Biochemist: The target is Bgt-51539, from the wheat powdery mildew fungus Blumeria graminis f. sp. tritici. Its sequence, possibly just one domain, is: MKICREWAKAHLNWTYEDWTSVLWTDETWVEDGRHSREWVTRSTSQEYNADCVGEKSKNRVGWMFWGCFAGPDKGHCLFWEKEWGSINSQKYCEKIVTLIDGMVSMRPWLSVMQDNAPAHTAAITMDDVIQRLIQPIFWPTNSPDLNPIEAVWNRMKDHIQRHHPNLGCGKQQTQDSLRDSVKEAWDSVSSEDLVRLIQGMPARCQAVVDADGGPT

The starting design, a 67-residue minibinder, is: RLSRRERRAARRAELRRLKDELEARHRRNGTDAKSVITRVFGSLRENPHSPDLAALDRAIRRLKRAL

This is the structural model for those sequences.
């Protein structure tokens, strides 16, 4: 909470141009609407991940989804394939850092936000990021209130609920149908939506400061 | 007339170019560029507010001297 407030205070003077120079990234666990309606970030899901992917969820259908955006522009997105296993630092570098590298190469002014998941902070990952000239932003632990991509997840959830309220029950069909629905929802997020989120960053930071580092 | 973003982008593009040249020279010489790259770019990462133009210019000078 204090480190989240200190981060917010340090960024109160950032301009719109500064905020649009950030590539916001995040992972979220997506499951069908029969069990849970809440999408979860990796930083807020430590206990939830154990419940989500454990033996208790044998019949549940879900995707680990990674997405990113900078200013008005969506970046790449990625569904974590089951054959890749758990996210570890080697796979994160192979599958996600390479996508980030491509985007930063085209827009070299970008700094990259990623949360402090173990795969992101591993020495191998940090070295790969440095060698690619990817400029990371320090991100305070447990700070979902500061990350504008959370609002993107909420908008995608709303889209799915409106357009696909009756997702099927068959495990293989539901997996493919959920994947398609998530991609459609991602594609439905507009540049205008993203601009509004970025324009709100100063107020978001101020709200965190005003709440003494608590939730906004 | 260049915005702060455009000035930062130009400097980061120059850093990428110098990094590629440094790596190419070290490959030819059988030496290790990795430590120089880590020191120069690692120090840029330490700034929680993104490095300012002066910091980027210092990094460019350090890479040029290492060539």

How does it sit?

Structural biologist: Every structure and binding outcome here comes from prediction rather than measurement. The binder's first helix runs from target E17 and D18, past P108 and W109, to L133. Its second helix lies against target Q131, L133 and P136, and the following loop reaches target S111 and Q135.

Biochemist: Does the binder bind better with T38Y and H49Y?

Structural biologist: No, it is predicted to bind about the same. The pose shifts, and binder Y49 settles against target P136, I137 and F138, but Y38 lacks the threonine's hydrogen bond to target Q131. Gains and losses may cancel, and the starting design remains the running best.

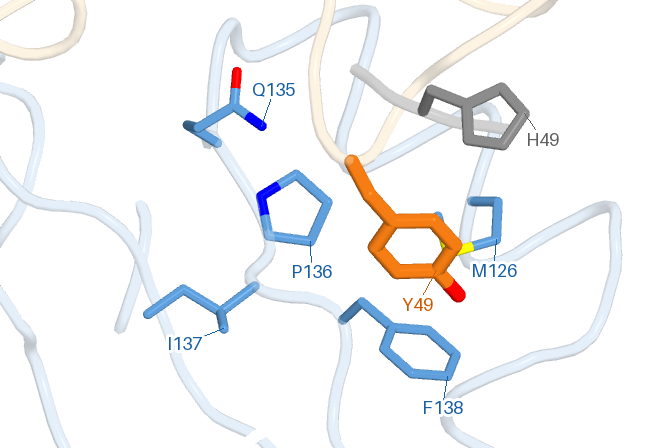
H49Y near target P136, I137 and F138, with the old binder laid onto the new pose; close-ups show old side chains gray, new ones orange and target residues blue. In every panel, a dashed line is a polar contact in that particular model; the text goes by what most predictions agree on, which may be fewer bonds.

Biochemist: I'm tempted to drop F41Y with R45F. Would I miss a better binder?

Structural biologist: Yes, keep it; predicted binding improves. Binder F41 rested on target L133. Tyrosine also reaches target I130 and I134 and hydrogen-bonds to the backbone of L133 and I134. Binder F45 keeps the arginine's contacts with target M126 and P136 and adds I130. Both rings plausibly suit this greasy patch, and both carry forward.

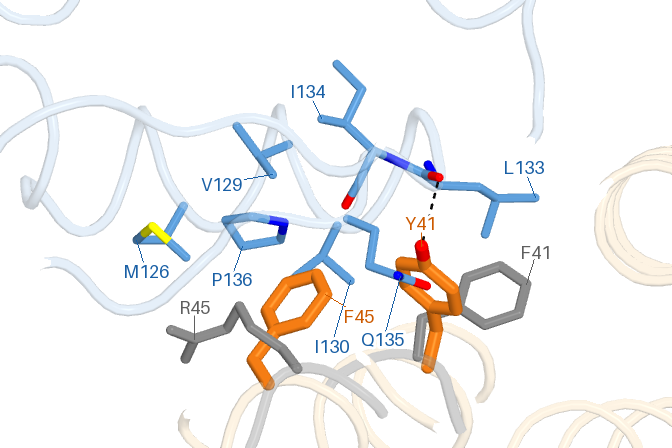
R45F and F41Y beside target M126, I130, L133, I134 and P136.

Biochemist: Is R5Q with S50F likely to gain or lose affinity?

Structural biologist: Likely neither; predicted affinity holds. Binder Q5 preserves the arginine's contacts with target E17, T20 and W109 and adds a hydrogen bond to S21. Binder S50 only grazed the target, while F50 leans on target A10. The running best is unchanged.

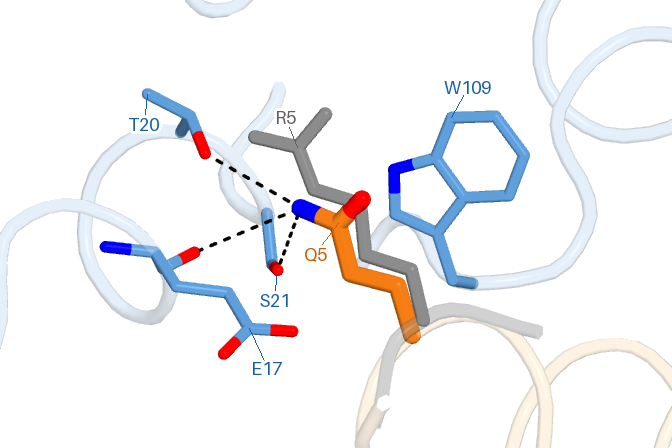
R5Q among target E17, T20, S21 and W109.

Biochemist: Do E46R and P48G enhance binding?

Structural biologist: Yes, the prediction improves, and both are kept. The contacts don't explain it: binder position 46 has no lasting contact either way, and G48 only skims target F138, where the proline packed. A more flexible loop or the altered charge might help.

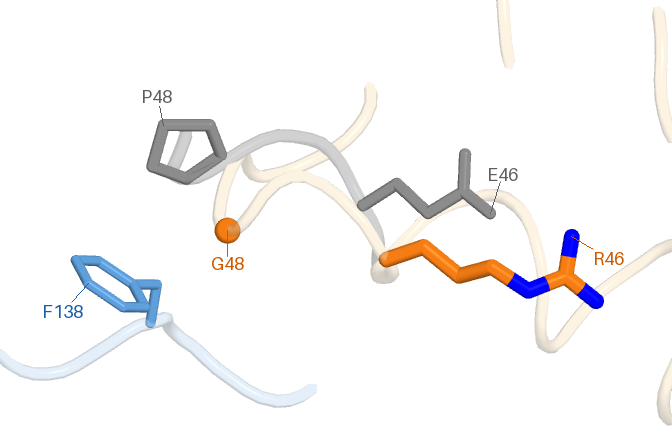
P48G and E46R, with target F138.

Biochemist: With F45R, G48P and S50P, does the binder hold on more tightly?

Structural biologist: Seemingly not; the prediction is far worse, with no reliable pose, so we discard them. The binder gives up the F45 ring that lay on target I130, Q135 and P136. The added prolines may also constrain the loop, but I can't separate these effects.

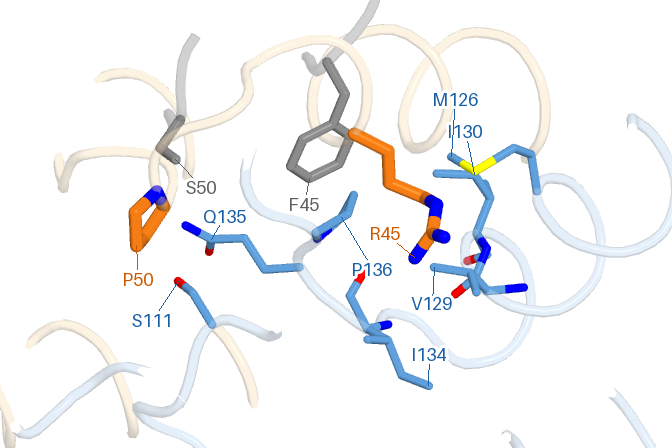
F45R and S50P laid onto the earlier design's pose, near target S111, I130, Q135 and P136.

Biochemist: Is binding better with R4P, R5Q and A13N?

Structural biologist: Yes, it is predicted to be better, making this the running best. Binder P4 trades the arginine's salt bridge with target D18 for packing on E17. Binder Q5 retains hydrogen bonds to target T20 and S21, and N13 newly meets target P108. Proline is often comfortable at a helix's start, though no single substitution can claim the gain.

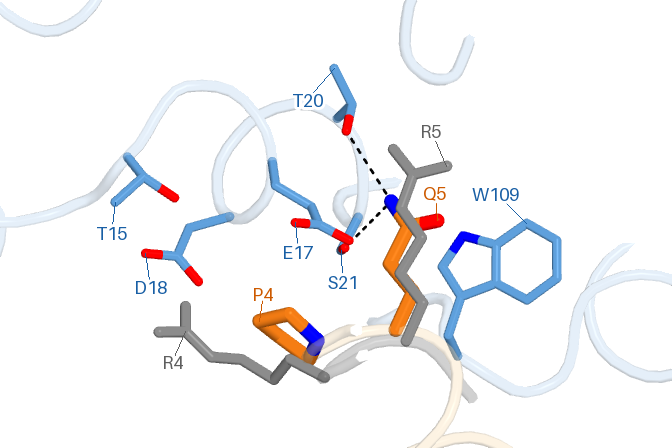
R5Q and R4P near target E17, D18, T20, S21 and W109.

Biochemist: Would skipping R8Y, L15F and I37V mean missing a better binder?

Structural biologist: No, drop them; predicted binding falls sharply and no dependable pose emerges. Binder R8 lay against target W109, I37 against target I130 and Q131, and L15 just brushed target L133. Arginine often pairs well with a tryptophan ring, so losing it may matter, as may shortening I37.

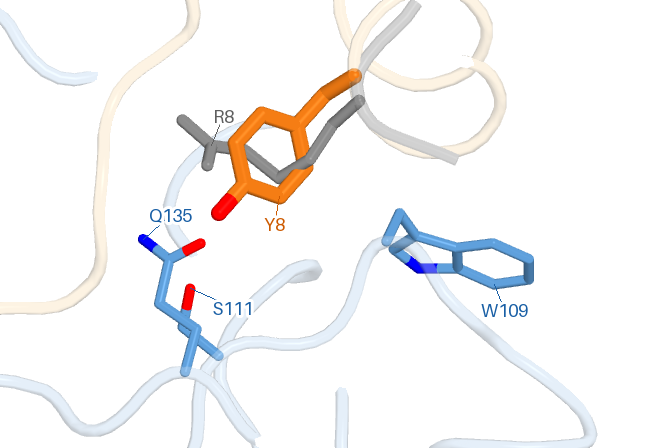
R8Y laid onto the earlier design's pose, beside target W109, S111 and Q135.

Biochemist: Should R12M, Y41L and H49T gain or lose affinity?

Structural biologist: They are predicted to lose affinity, so they aren't adopted. Binder M12 exchanges hydrogen bonds to the backbone of target P108 and L110 for wider packing on P108, L133 and Q135. Binder position 49 stays marginal. Binder L41 hardly reaches target I130 and L133 and lacks the tyrosine's hydrogen bonds, making it my main suspect.

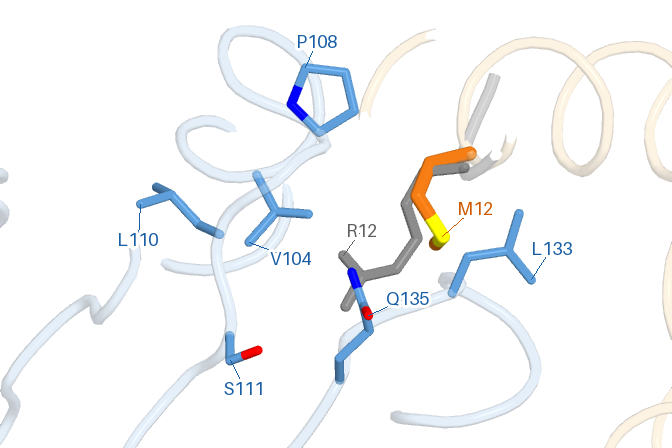
R12M beside target P108, L110, L133 and Q135.

Biochemist: Does Q5V with R8G enhance binding?

Structural biologist: No, it greatly reduces predicted binding, leaving no convincing pose, and is set aside. Valine's side chain cannot make binder Q5's hydrogen bonds to target T20 and S21. Glycine removes the R8 side chain from target W109 and tends to destabilize helices. Either could be responsible.

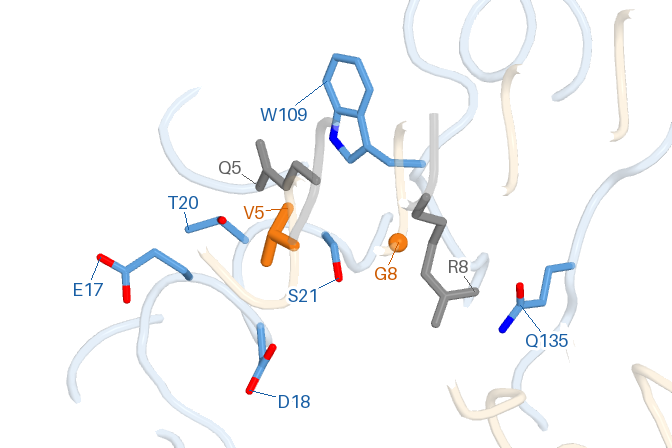
Q5V and R8G near target E17, T20, S21 and W109.

Biochemist: Do P4A and I37F tighten the grip?

Structural biologist: Seemingly not; the modelled grip loosens, and the running best stands. Binder A4 scarcely meets target E17, where proline packed. Binder F37 keeps target I130 but swaps Q131 for L133, and the first helix loses some packing on target P108, W109 and L133. The bulkier ring may disturb how the helices sit.

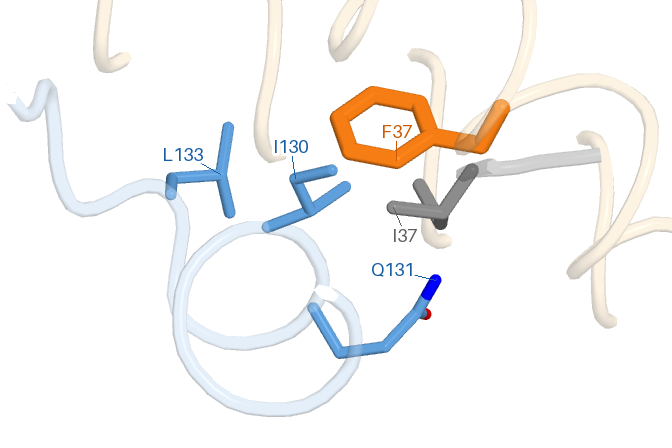
I37F beside target I130, Q131 and L133.

Biochemist: Does it bind better with R12M, H49T and S50I?

Structural biologist: Yes, predicted binding is better, and all three carry forward. Binder M12 again spreads across target P108, L133 and Q135, while T49 makes no lasting contact. Where serine only grazed the target, binder I50 packs on target S111 and I137. Step 8 shared R12M and H49T, so the difference lies in keeping Y41, adding I50, or both.

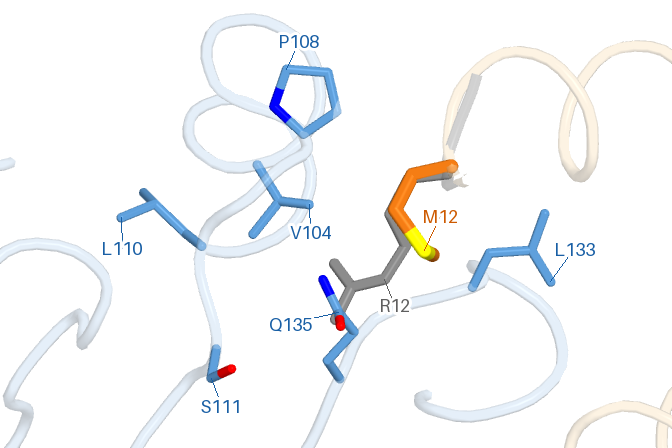
R12M among target P108, L110, L133 and Q135.

Biochemist: Could I drop K34R with Y41F without missing a better binder?

Structural biologist: You could; predicted binding declines, so we leave it behind. Binder R34 engages target Q131 much as lysine did. Binder F41, lacking the hydroxyl, loses the hydrogen bonds to the target backbone and packs only on L133. That points toward the hydroxyl, without isolating it.

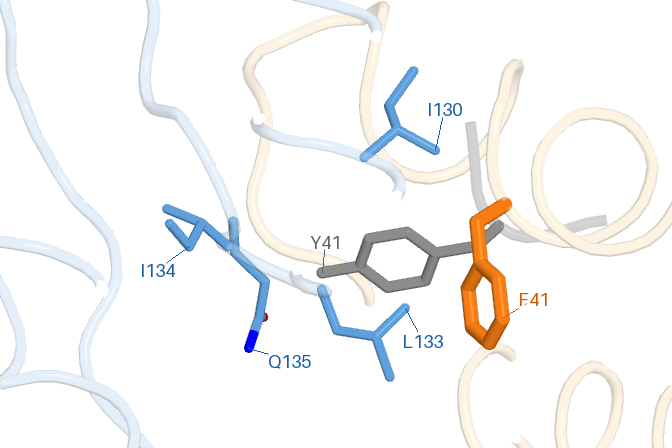
Y41F beside target I130, L133, I134 and Q135.

Biochemist: Would R16N, K19R and I50R gain or lose affinity?

Structural biologist: They are expected to lose a great deal, and none is kept. Binder N16 no longer hydrogen-bonds to the backbone of target R132, probably being too short. Binder R19 keeps the backbone bond to target Q131 but not the packing there. Binder R50 leaves target I137 for W14 and a salt bridge with D18, which apparently doesn't compensate. Binder Y41 also loses some contacts.

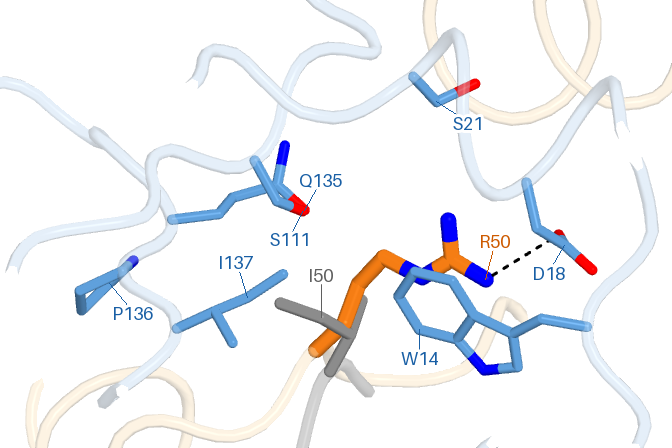
I50R near target W14, D18, S111 and I137.

Biochemist: Is binding enhanced by Q5R with R8L?

Structural biologist: No, predicted binding is much reduced, with no trustworthy pose, so the running best stays. Binder R8 packed on target W109 and hydrogen-bonded to Q135, a bond leucine's side chain cannot make. Earlier designs accommodated arginine at binder position 5, so I suspect R8L more.

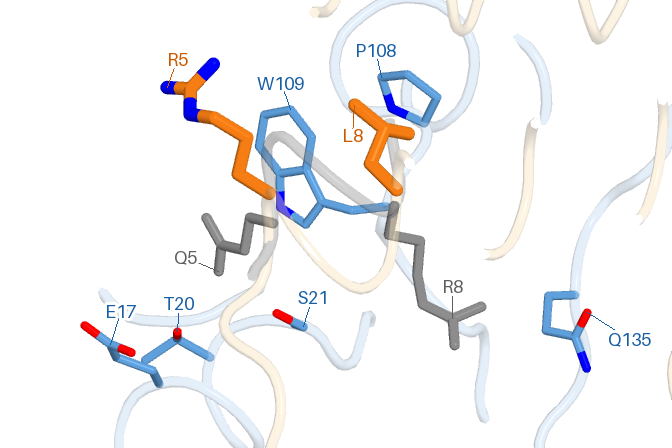
Q5R and R8L near target E17, T20, S21, W109 and Q135.

Biochemist: Does the Q5E and R8S variant hold on more tightly?

Structural biologist: Seemingly not; its predicted grip is far weaker, no credible pose appears, and it is discarded. Glutamate at binder position 5 would bring negative charge close to target E17 and D18. Serine is probably too short to stand in for binder R8 at target W109 and Q135.

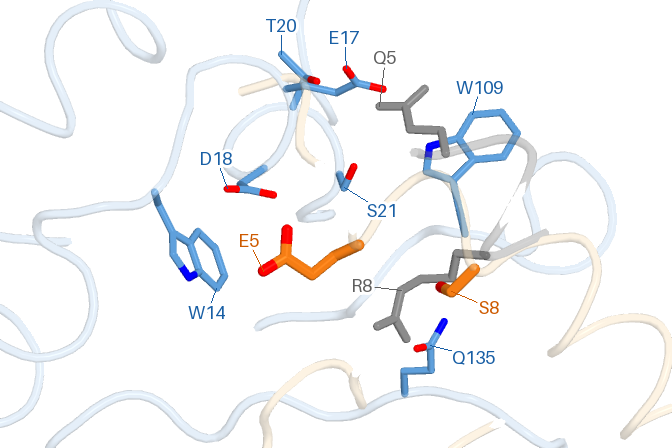
Q5E and R8S laid onto the earlier design's pose, near target E17, D18, W109 and Q135.

Biochemist: Is binding better with P4Y and K34M?

Structural biologist: No, it is predicted to be far worse, and neither stays. Binder Y4 only brushes target E17, where proline packed. Binder M34 still touches target Q131 but loses the backbone hydrogen bond. Binder I37 also leaves target I130 and Q131, and Q5 loses its bond to target S21, suggesting poorer seating at both ends.

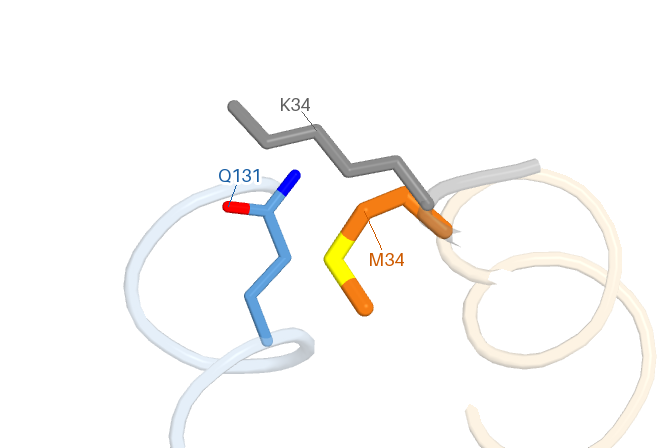
K34M beside target Q131.

Biochemist: If I drop I37E with G42Y, do I miss a better binder?

Structural biologist: No, drop it; predicted binding collapses, without a reliable pose. Glutamate would put a charge where binder I37 packed against target I130 and Q131. Binder G42 lay just within reach of target I130, so there may be no room for tyrosine.

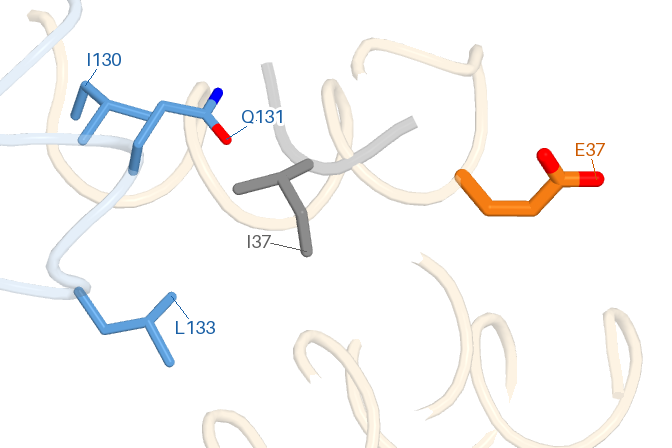
I37E laid onto the earlier design's pose, near target I130, Q131 and L133.

Biochemist: Is R16N with Y41F likely to gain or lose affinity?

Structural biologist: Likely to lose it, heavily by the prediction, so neither is kept. Both binder residues still pack on target L133, and F41 also covers I130, I134 and Q135. Yet their hydrogen bonds to the backbone of target R132, L133 and I134 are gone. Packing alone seems insufficient here.

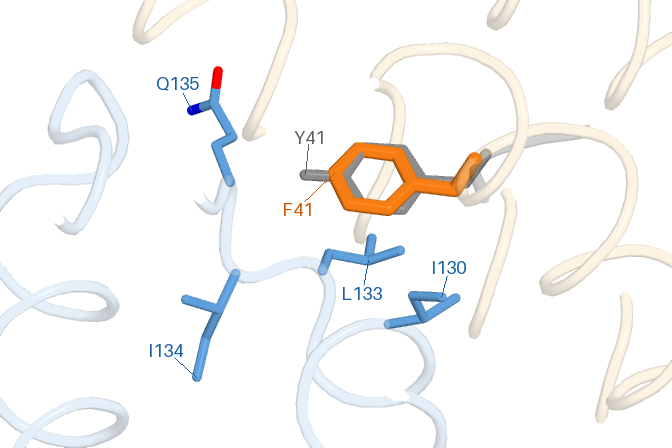
Y41F among target I130, L133, I134 and Q135.

Biochemist: Which design comes out best overall?

Structural biologist: The one from step 11, with a confidently modelled interface and far better predicted binding than the start. It carries R4P, R5Q, R12M, A13N, F41Y, R45F, E46R, P48G, H49T and S50I, and reads: RLSPQERRAARMNELRRLKDELEARHRRNGTDAKSVITRVYGSLFRNGTIPDLAALDRAIRRLKRAL

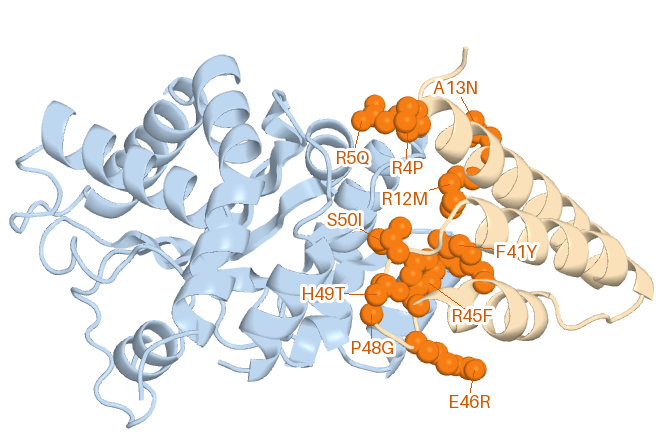
The whole final complex, with the target pale blue, the binder pale orange and side chains that differ from the start as orange spheres.

Biochemist: So what does this target want from a binder?

Structural biologist: The predictions favor hydrophobic packing combined with hydrogen bonds along target residues 130 to 137, though substitutions came in groups, so individual roles are inferred. Binder Y41 offers both, a ring for packing and a hydroxyl for the target backbone. Around it, they favor nonpolar side chains at binder M12, I37, F45 and I50, and long basic ones at R16 and K19 that reach the backbone of target R132 and Q131. Binder K34 and T38 also hold target Q131.

At the other end, they favor compact binder P4 on target E17, neutral, polar Q5 at target T20 and S21, and R8 across target W109 and Q135. Every variant replacing R8 lost a reliable pose.

They argue against removing the Y41 hydroxyl, shortening R16, resizing or charging I37, crowding G42, or adding negative charge near target E17 and D18.